# Minibinder replacements against an Allokutzneria sigma factor

The target is an ECF-subfamily RNA polymerase sigma-70 factor from Allokutzneria.

Target sequence: MTDDADFTASMTRYRPTVLAIARSITGNPDDAEDAVQAAYLRAWRKRAQLSAPEAIGCWLSTIVRRECYALLRAKKKWTEAPEEFRRPACDPAEVVTAGEALGRLRRAFSRLPRTDQLVWYLKVHKEFRHREIATIVHSSEGAVGARLHRMRIALREALT

Starting minibinder: SEIERKVREVVRAVYKAESEEEVDRLFREFKREVFALGDPDAEEVILLTYALVEITWERVLRRR

Predicted complex (target, then binder):
């Protein structure tokens, strides 16, 4: 991460670009300004999470898009993301820091039932097969697979 | 921190991976390296990074 002056200069330089993105998503110049303002406050608070300074444009664009879609959801104008949002603008490694991603995942994981957390631990740390996990948690191989699938969905949603 | 650097490195490597077998190898290497640091957060970071690696690999597959 660059120092605060360098980060501020970068935000100023990219503002026209992210504003254009926001206008294309919201279809309303006032909503676009609101989304960019909210996004830039969030970006400033999270600036320590940017691991590669050269990725700041993509990182800002991702935050702006998220704010735009949050605004549209609040207005109930839309239930499915436009094509732009479905494709990442940039590599996640260039956009979201490892620290931010881990923080989001930590919060989502902590809300899972303790038994799900145990299944995940056995899978990741002990590398048990689904059959072996099932024996330990007094369940079936199919039920373990279904639990892991649901956990993956929940953890994926924490990163979107 | 050194753990956060290791997480960034494995994610970047997954973006360049060409097969699921390579991703599995990268994650196993990541686990060994993180445990070697002796950080008290190692077990938690490994659990969470597994999810991050899977999600990253899914994104790579969608781009191909």
């Amino acid at each position: 991460m660059t120092d605060d002056a360098d980060f501020t200069a970068s935000m100023t330089r990219y503002r026209p670009t992210v504003l254009a993105i926001a206008r294309s998503i919201t279809g309303n110049p006032d909503d676009a300004e609101d989304a960019v303002q909210a996004a830039y406050l969030r970006a400033w608070r999270k600036r320590a999470q940017l691991s590669a300074p050269e990725a700041i444009g993509c990182w800002l664009s991702t935050i702006v898009r998220r704010e735009c879609y949050a605004l549209l959801r609040a207005k109930k104008k839309w239930t499915e993301a436009p094509e732009e949002f479905r494709r990442p603008a940039c590599d996640p490694a260039e956009v979201v820091t490892a620290g931010e991603a881990l923080g989001r995942l930590r919060r989502a994981f902590s809300r899972l039932p303790r038994t799900d957390q145990l299944v995940w631990y056995l899978k990741v740390h002990k590398e048990f097969r689904h059959r072996e996990i099932a024996t330990i948690v007094h369940s079936s191989e199919g039920a373990v697979g279904a639990r892991l699938h649901r956990m993956r969905i929940a953890l994926r949603e924490a990163l979107t | 921190s050194e753990i956060e650097r290791k997480v960034r490195e494995v994610v970047r490597a997954v973006y360049k991976a060409e097969s699921e077998e390579e991703v599995d190898r990268l994650f196993r290497e990541f686990k060994r390296e993180v445990f070697a640091l002796g950080d008290p957060d190692a077990e938690e970071v490994i659990l969470l990074t597994y999810a991050l690696v899977e999600i990253t690999w899914e994104r790579v597959l969608r781009r191909r």

All structures and effects here come from a prediction model rather than measurement, and real binding may differ.

## Y15→F/K31→Q/E43→R

What is the likely effect of these binder replacements? Likely a large loss in binding against the reference, the best design so far, which remains the starting minibinder.

Binder K31 pairs with target E127 and hydrogen-bonds to target V124's backbone, binder E43 rests against target H125, and binder Y15 has no steady partner. The mutant cannot be placed reliably. Losing the salt bridge may contribute, but no replacement is isolated.

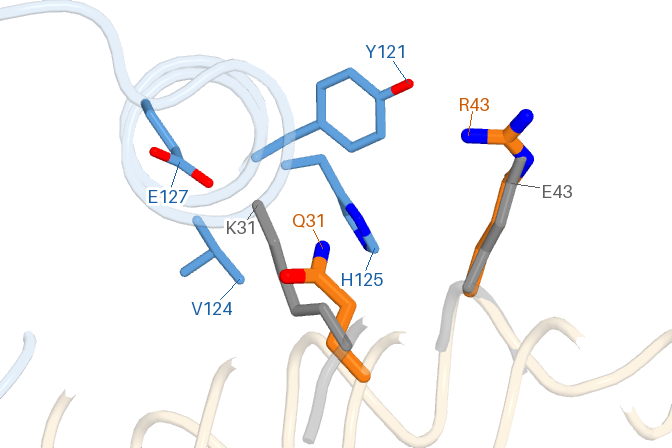
E43→R and K31→Q near target V124, H125 and E127, with old side chains gray, new ones orange and target residues blue. Throughout, dashed lines are the polar contacts of just the one model drawn; the text goes by what most predictions agree on, which may be fewer bonds.

## E4→Q/E43→Q/E44→T

Keep, cut or indifferent? Cut; predicted binding worsens.

Binder E44 forms a salt bridge with target R106, which the short, neutral threonine hardly reaches. Binder D41 picks up that arginine, apparently without making up the difference. Binder Q43 preserves the target H125 contacts, while binder Q4 loses only glancing ones.

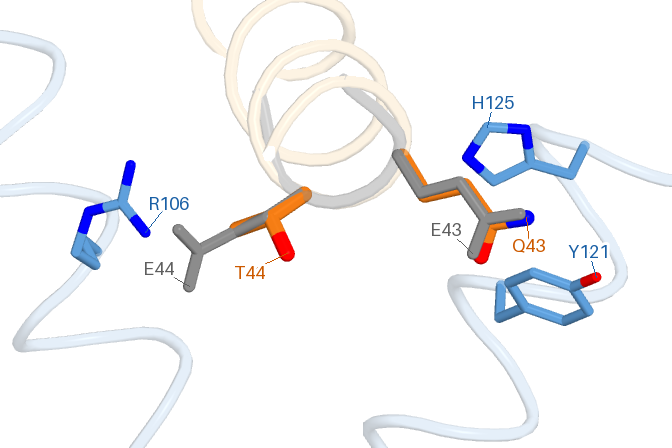
E43→Q and E44→T beside target R106, Y121 and H125.

## V7→K/Y15→Q/L47→S

Can this mutant out-bind the reference? No, it is predicted to fall far short.

Binder L47 nestles among target F109, W120, Y121, V124 and H125, and binder V7 meets target A98 and L102. No dependable arrangement emerges for the mutant, plausibly because small, polar serine and charged lysine suit these largely nonpolar surfaces poorly.

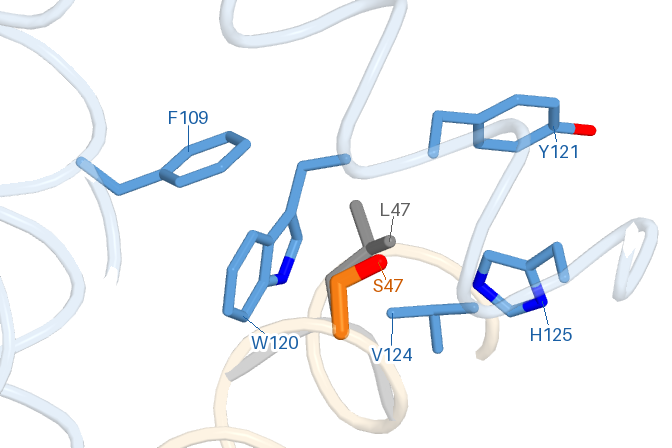
L47→S among target F109, W120, Y121, V124 and H125.

## I55→L/E58→P

Does this pair deserve priority when choosing binders to make? No; computed binding falls steeply.

Binder L55 retains isoleucine's contacts with target R156 and L159, but binder P58 loses the salt bridge to target R156, and the binder shifts. Proline lacks a backbone amide hydrogen, so it may also distort the binder's third helix.

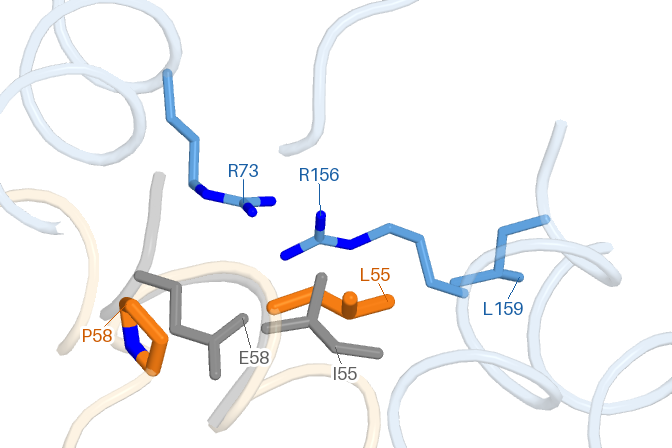
I55→L and E58→P with target R156 and L159.

## R8→A/Y15→R

Which way does binding move? Upward in the prediction, and this mutant becomes the reference.

On the binder's first helix, R15 hydrogen-bonds to target A93's backbone, where tyrosine has no lasting contact. Binder position 8 grazes target A98 either way. Arginine's long reach may explain the gain, though the smaller alanine could also help.

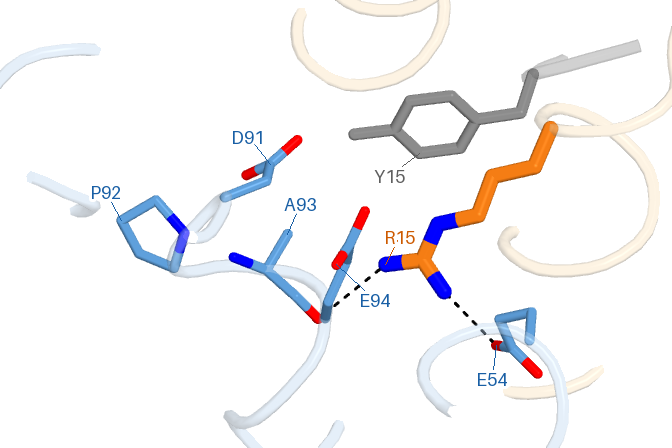
Y15→R near target P92, A93 and E94.

## E4→K/L52→Y

True or false: this mutant binds less tightly than the reference? False; it is modelled to bind more tightly, and both replacements carry forward.

Binder L52 contacts only target A101, whereas tyrosine also reaches target A98, L105 and L159, suggesting that its ring covers this nonpolar patch better. Binder K4 settles against target G99. The binder also shifts, bringing its A8 to target E94 and V95 and its E9 to target C90.

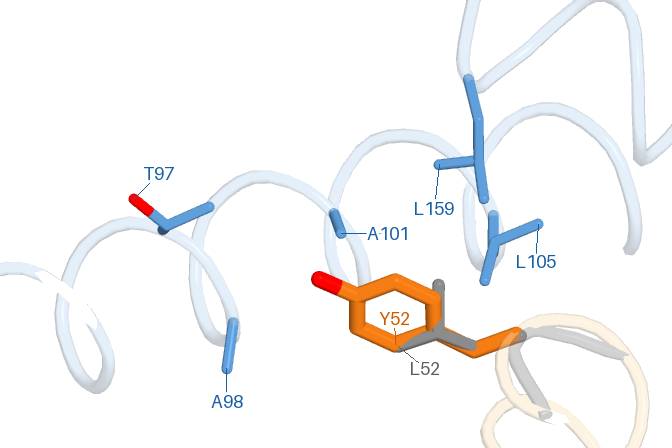
L52→Y among target A98, A101, L105 and L159.

## K4→E/E43→K

What are these charge reversals likely to do? Likely nothing much to binding, so the reference stays.

Binder E4 still meets target G99. Binder K43 keeps the packing and hydrogen bond with target H125; that bond uses the binder's backbone, which may explain the tolerance. A shift trades first-helix contacts for a salt bridge between binder R63 and target E94.

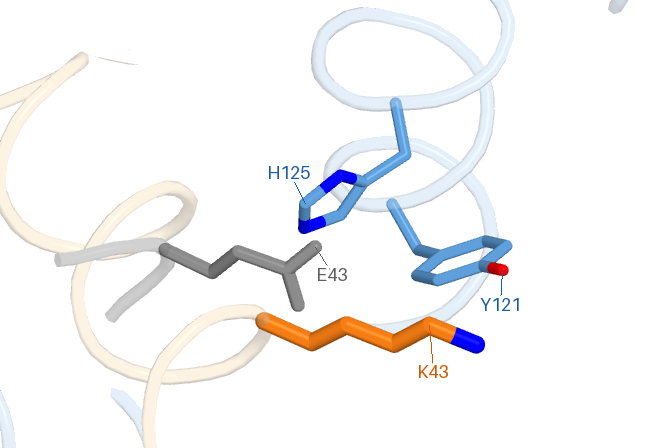
E43→K beside target Y121 and H125.

## E9→L/E43→G

What is the call here: keep, cut or indifferent? Indifferent; expected binding is flat, and the reference stands.

Binder L9 gives up target C90 and just brushes target P88. Binder G43 loses its packing against target H125 but retains the backbone hydrogen bond. Neither original side chain appears essential.

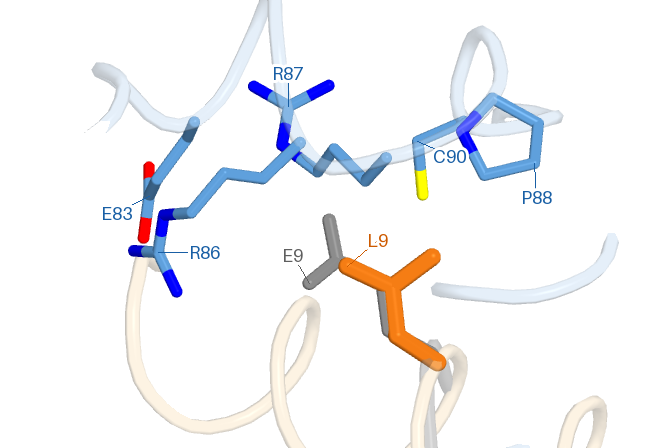
E9→L near target R87, P88 and C90.

## L48→M/A51→I

Can this pair beat the reference? No, modelled binding is much weaker.

Binder M48 keeps leucine's partners, target L105, R106 and F109. Binder A51 sits against target W120 and L155; isoleucine leaves the latter for target L105 and F109, while several first-helix contacts vanish. A bulky branched residue may wedge the surfaces apart, though methionine could share the blame.

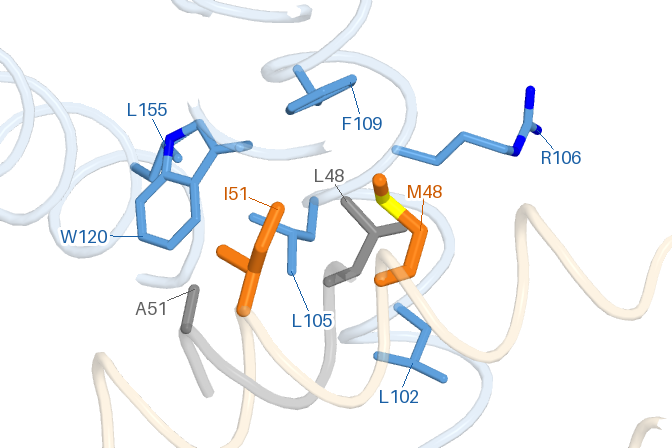
L48→M and A51→I among target L105, F109, W120 and L155.

## R5→K/E58→D

Should this mutant be made early? No, deprioritize it; predicted binding drops sharply.

Binder R5 only skims target C90 and V95, while binder E58 pairs with target R156. Both charges are conserved, yet the mutant's placement is uncertain. Aspartate may be too short for the salt bridge, but the contacts do not fully explain so large a loss.

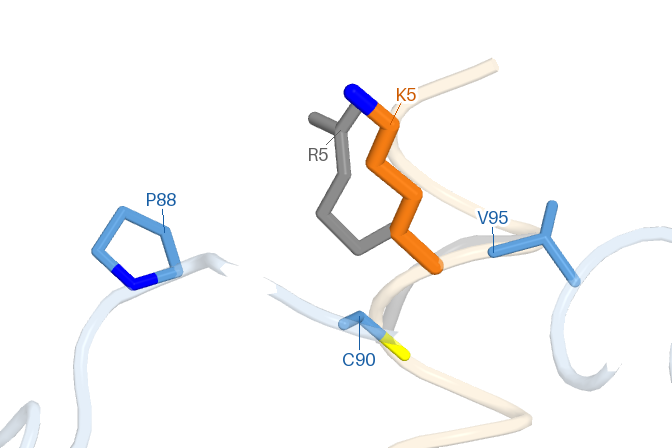
R5→K near target P88, C90 and V95.

## K4→E/I46→V

In which direction does binding go? Nowhere; the prediction stays level, and neither replacement is retained.

Binder E4 lies against target G99 as lysine does, and binder V46 still reaches target H125. Isoleucine's extra carbon seems dispensable here.

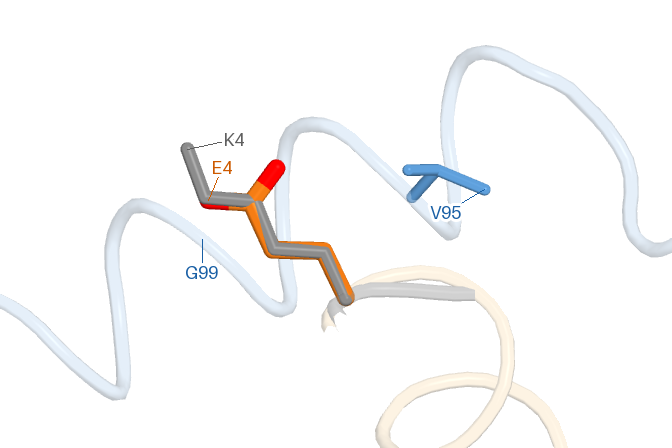
K4→E beside target V95 and G99.

## E9→Q/L47→I

True or false: this pair weakens binding? False; computed binding roughly equals that of the reference, which stays.

Binder Q9 maintains contact with target C90. Binder I47 holds on to target F109, Y121 and V124 and its backbone hydrogen bond to target W120, but no longer packs against that tryptophan or target H125. A similarly sized hydrocarbon apparently suffices.

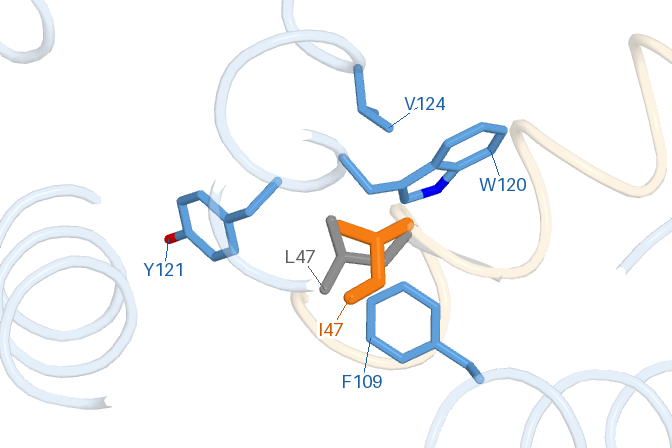
L47→I among target F109, W120, Y121 and V124.

## E9→F/E54→Q

What effect should we expect? Likely no real change in binding, leaving the reference in place.

Binder F9 still touches target C90. Binder Q54 loses glutamate's packing and salt bridge with target R152, suggesting that this pairing is optional, unless phenylalanine compensates.

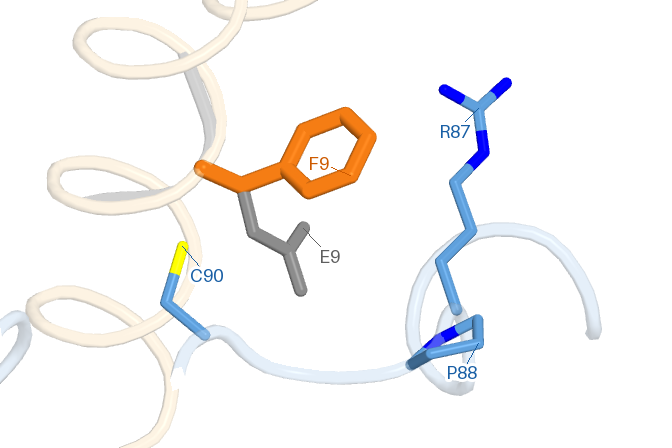
E9→F near target R87, P88 and C90.

## L47→Y/L48→S

Is this one to keep, cut or shrug at? Cut; binding is expected to worsen greatly.

The two binder leucines cover the target surface around L105, F109 and W120, and without them no convincing complex is predicted. Tyrosine may crowd the site while serine leaves nonpolar surface uncovered.

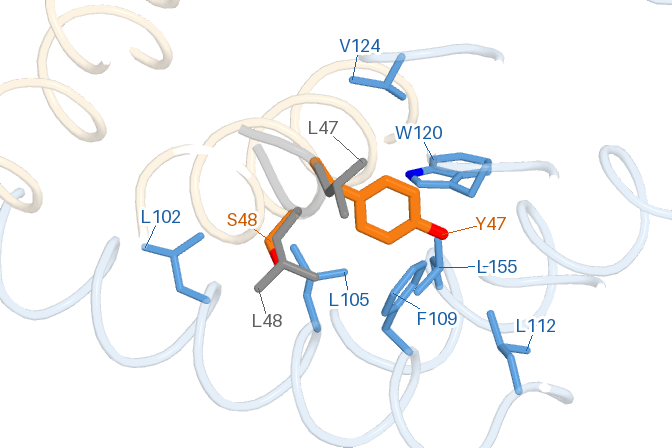
L47→Y and L48→S with target L105, F109, W120 and V124.

## R12→N/A51→L

Could this mutant bind better than the reference? No, it trails far behind in the prediction.

Asparagine removes the charge with which binder R12 engages target E94, and leucine adds bulk where binder A51 meets target W120 and L155. The new contacts cannot be trusted, but crowding would fit both this result and the earlier one involving A51→I.

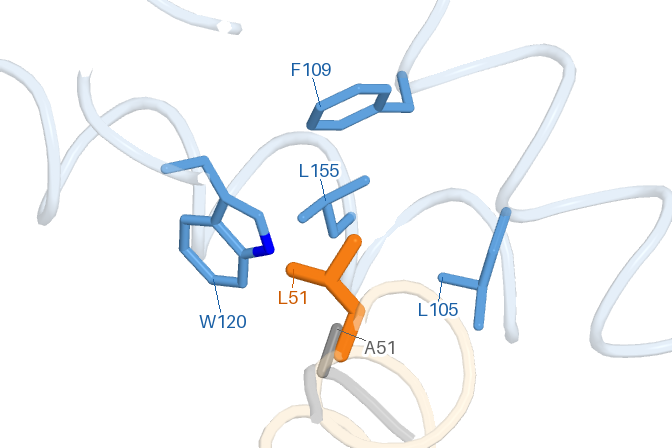
A51→L among target L105, F109, W120 and L155.

## K4→E/K16→R

Is there reason to prioritize this pair? None in particular; modelled binding is essentially unchanged, and the reference holds.

Binder position 4 again meets target G99 with either charge. Binder position 16 finds no consistent partner as lysine or arginine.

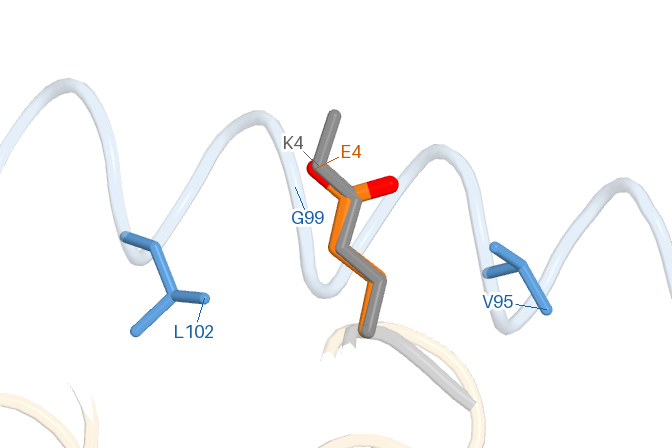
K4→E near target V95, G99 and L102.

## K4→V/D41→E/E43→K

Where do these replacements take binding? Upward, as computed, making this mutant the reference.

Binder V4 exchanges target G99 for target V95 and A98, a plausible nonpolar match. Binder E41 just reaches target R106, where aspartate has no steady contact, and binder K43 preserves the target H125 contacts. The gain comes despite binder V7 leaving target A98 and binder F35 leaving target H125, and cannot be assigned to one replacement.

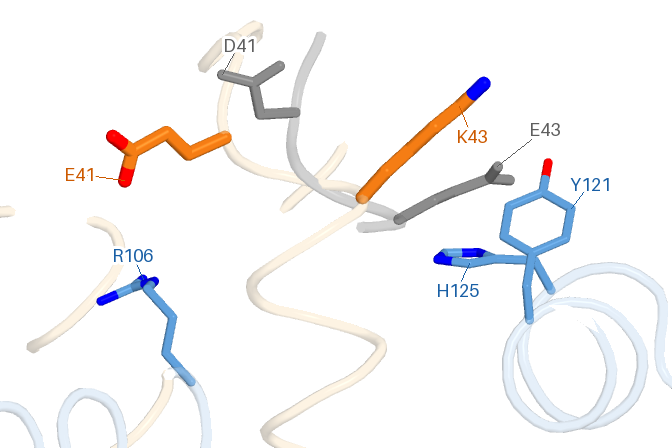
E43→K and D41→E beside target R106, Y121 and H125.

## R5→L/V7→R

True or false: this mutant holds the target less tightly than the reference? True; predicted binding is far weaker, so it is dropped.

Binder R7 still touches target L102, but binder L5 meets target G57 and C58 instead of skimming target C90 and V95. Binder V4 loses target V95 and A98. A long, charged side chain on this nonpolar surface may disturb the first helix's fit.

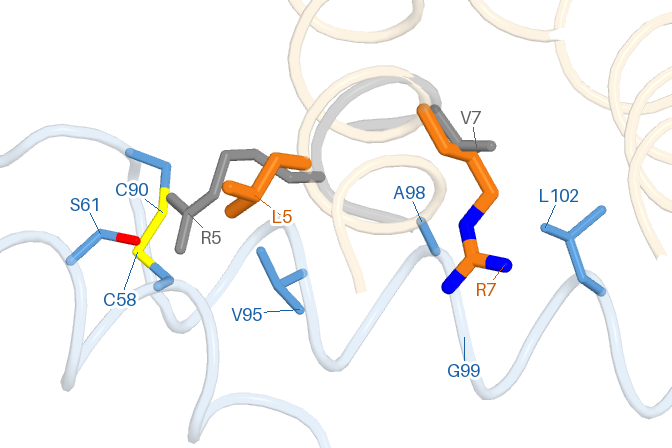
R5→L and V7→R with target C58, V95, A98 and L102.

## The resulting design and the target's preferences

The best design overall carries E4→V/R8→A/Y15→R/D41→E/E43→K/L52→Y. It is predicted to bind far better than the start, with a confidently modelled interface.

Final sequence: SEIVRKVAEVVRAVRKAESEEEVDRLFREFKREVFALGDPEAKEVILLTYAYVEITWERVLRRR

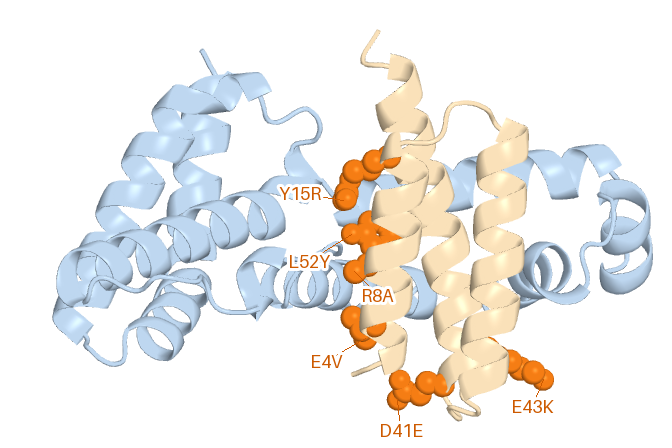
The whole complex, with the target pale blue, the binder pale orange and side chains that differ from the start as orange spheres.

The predictions favor a nonpolar core on the binder's third helix, facing target L105, F109, W120 and L159: leucine or isoleucine at 47, leucine at 48, small alanine at 51 and tyrosine at 52. Around it, they favor binder glutamates at 44 and 58 facing target R106 and R156, and binder R12 and K31 facing target E94 and E127. Small nonpolar residues suit binder positions 4, 7 and 8, while binder positions 9 and 43 tolerate variety.

They argue against bulk at binder position 51, serine at 47 or 48, positive charge at 7, and proline or aspartate at 58. Every mutant combines replacements, so each of these preferences remains an inference.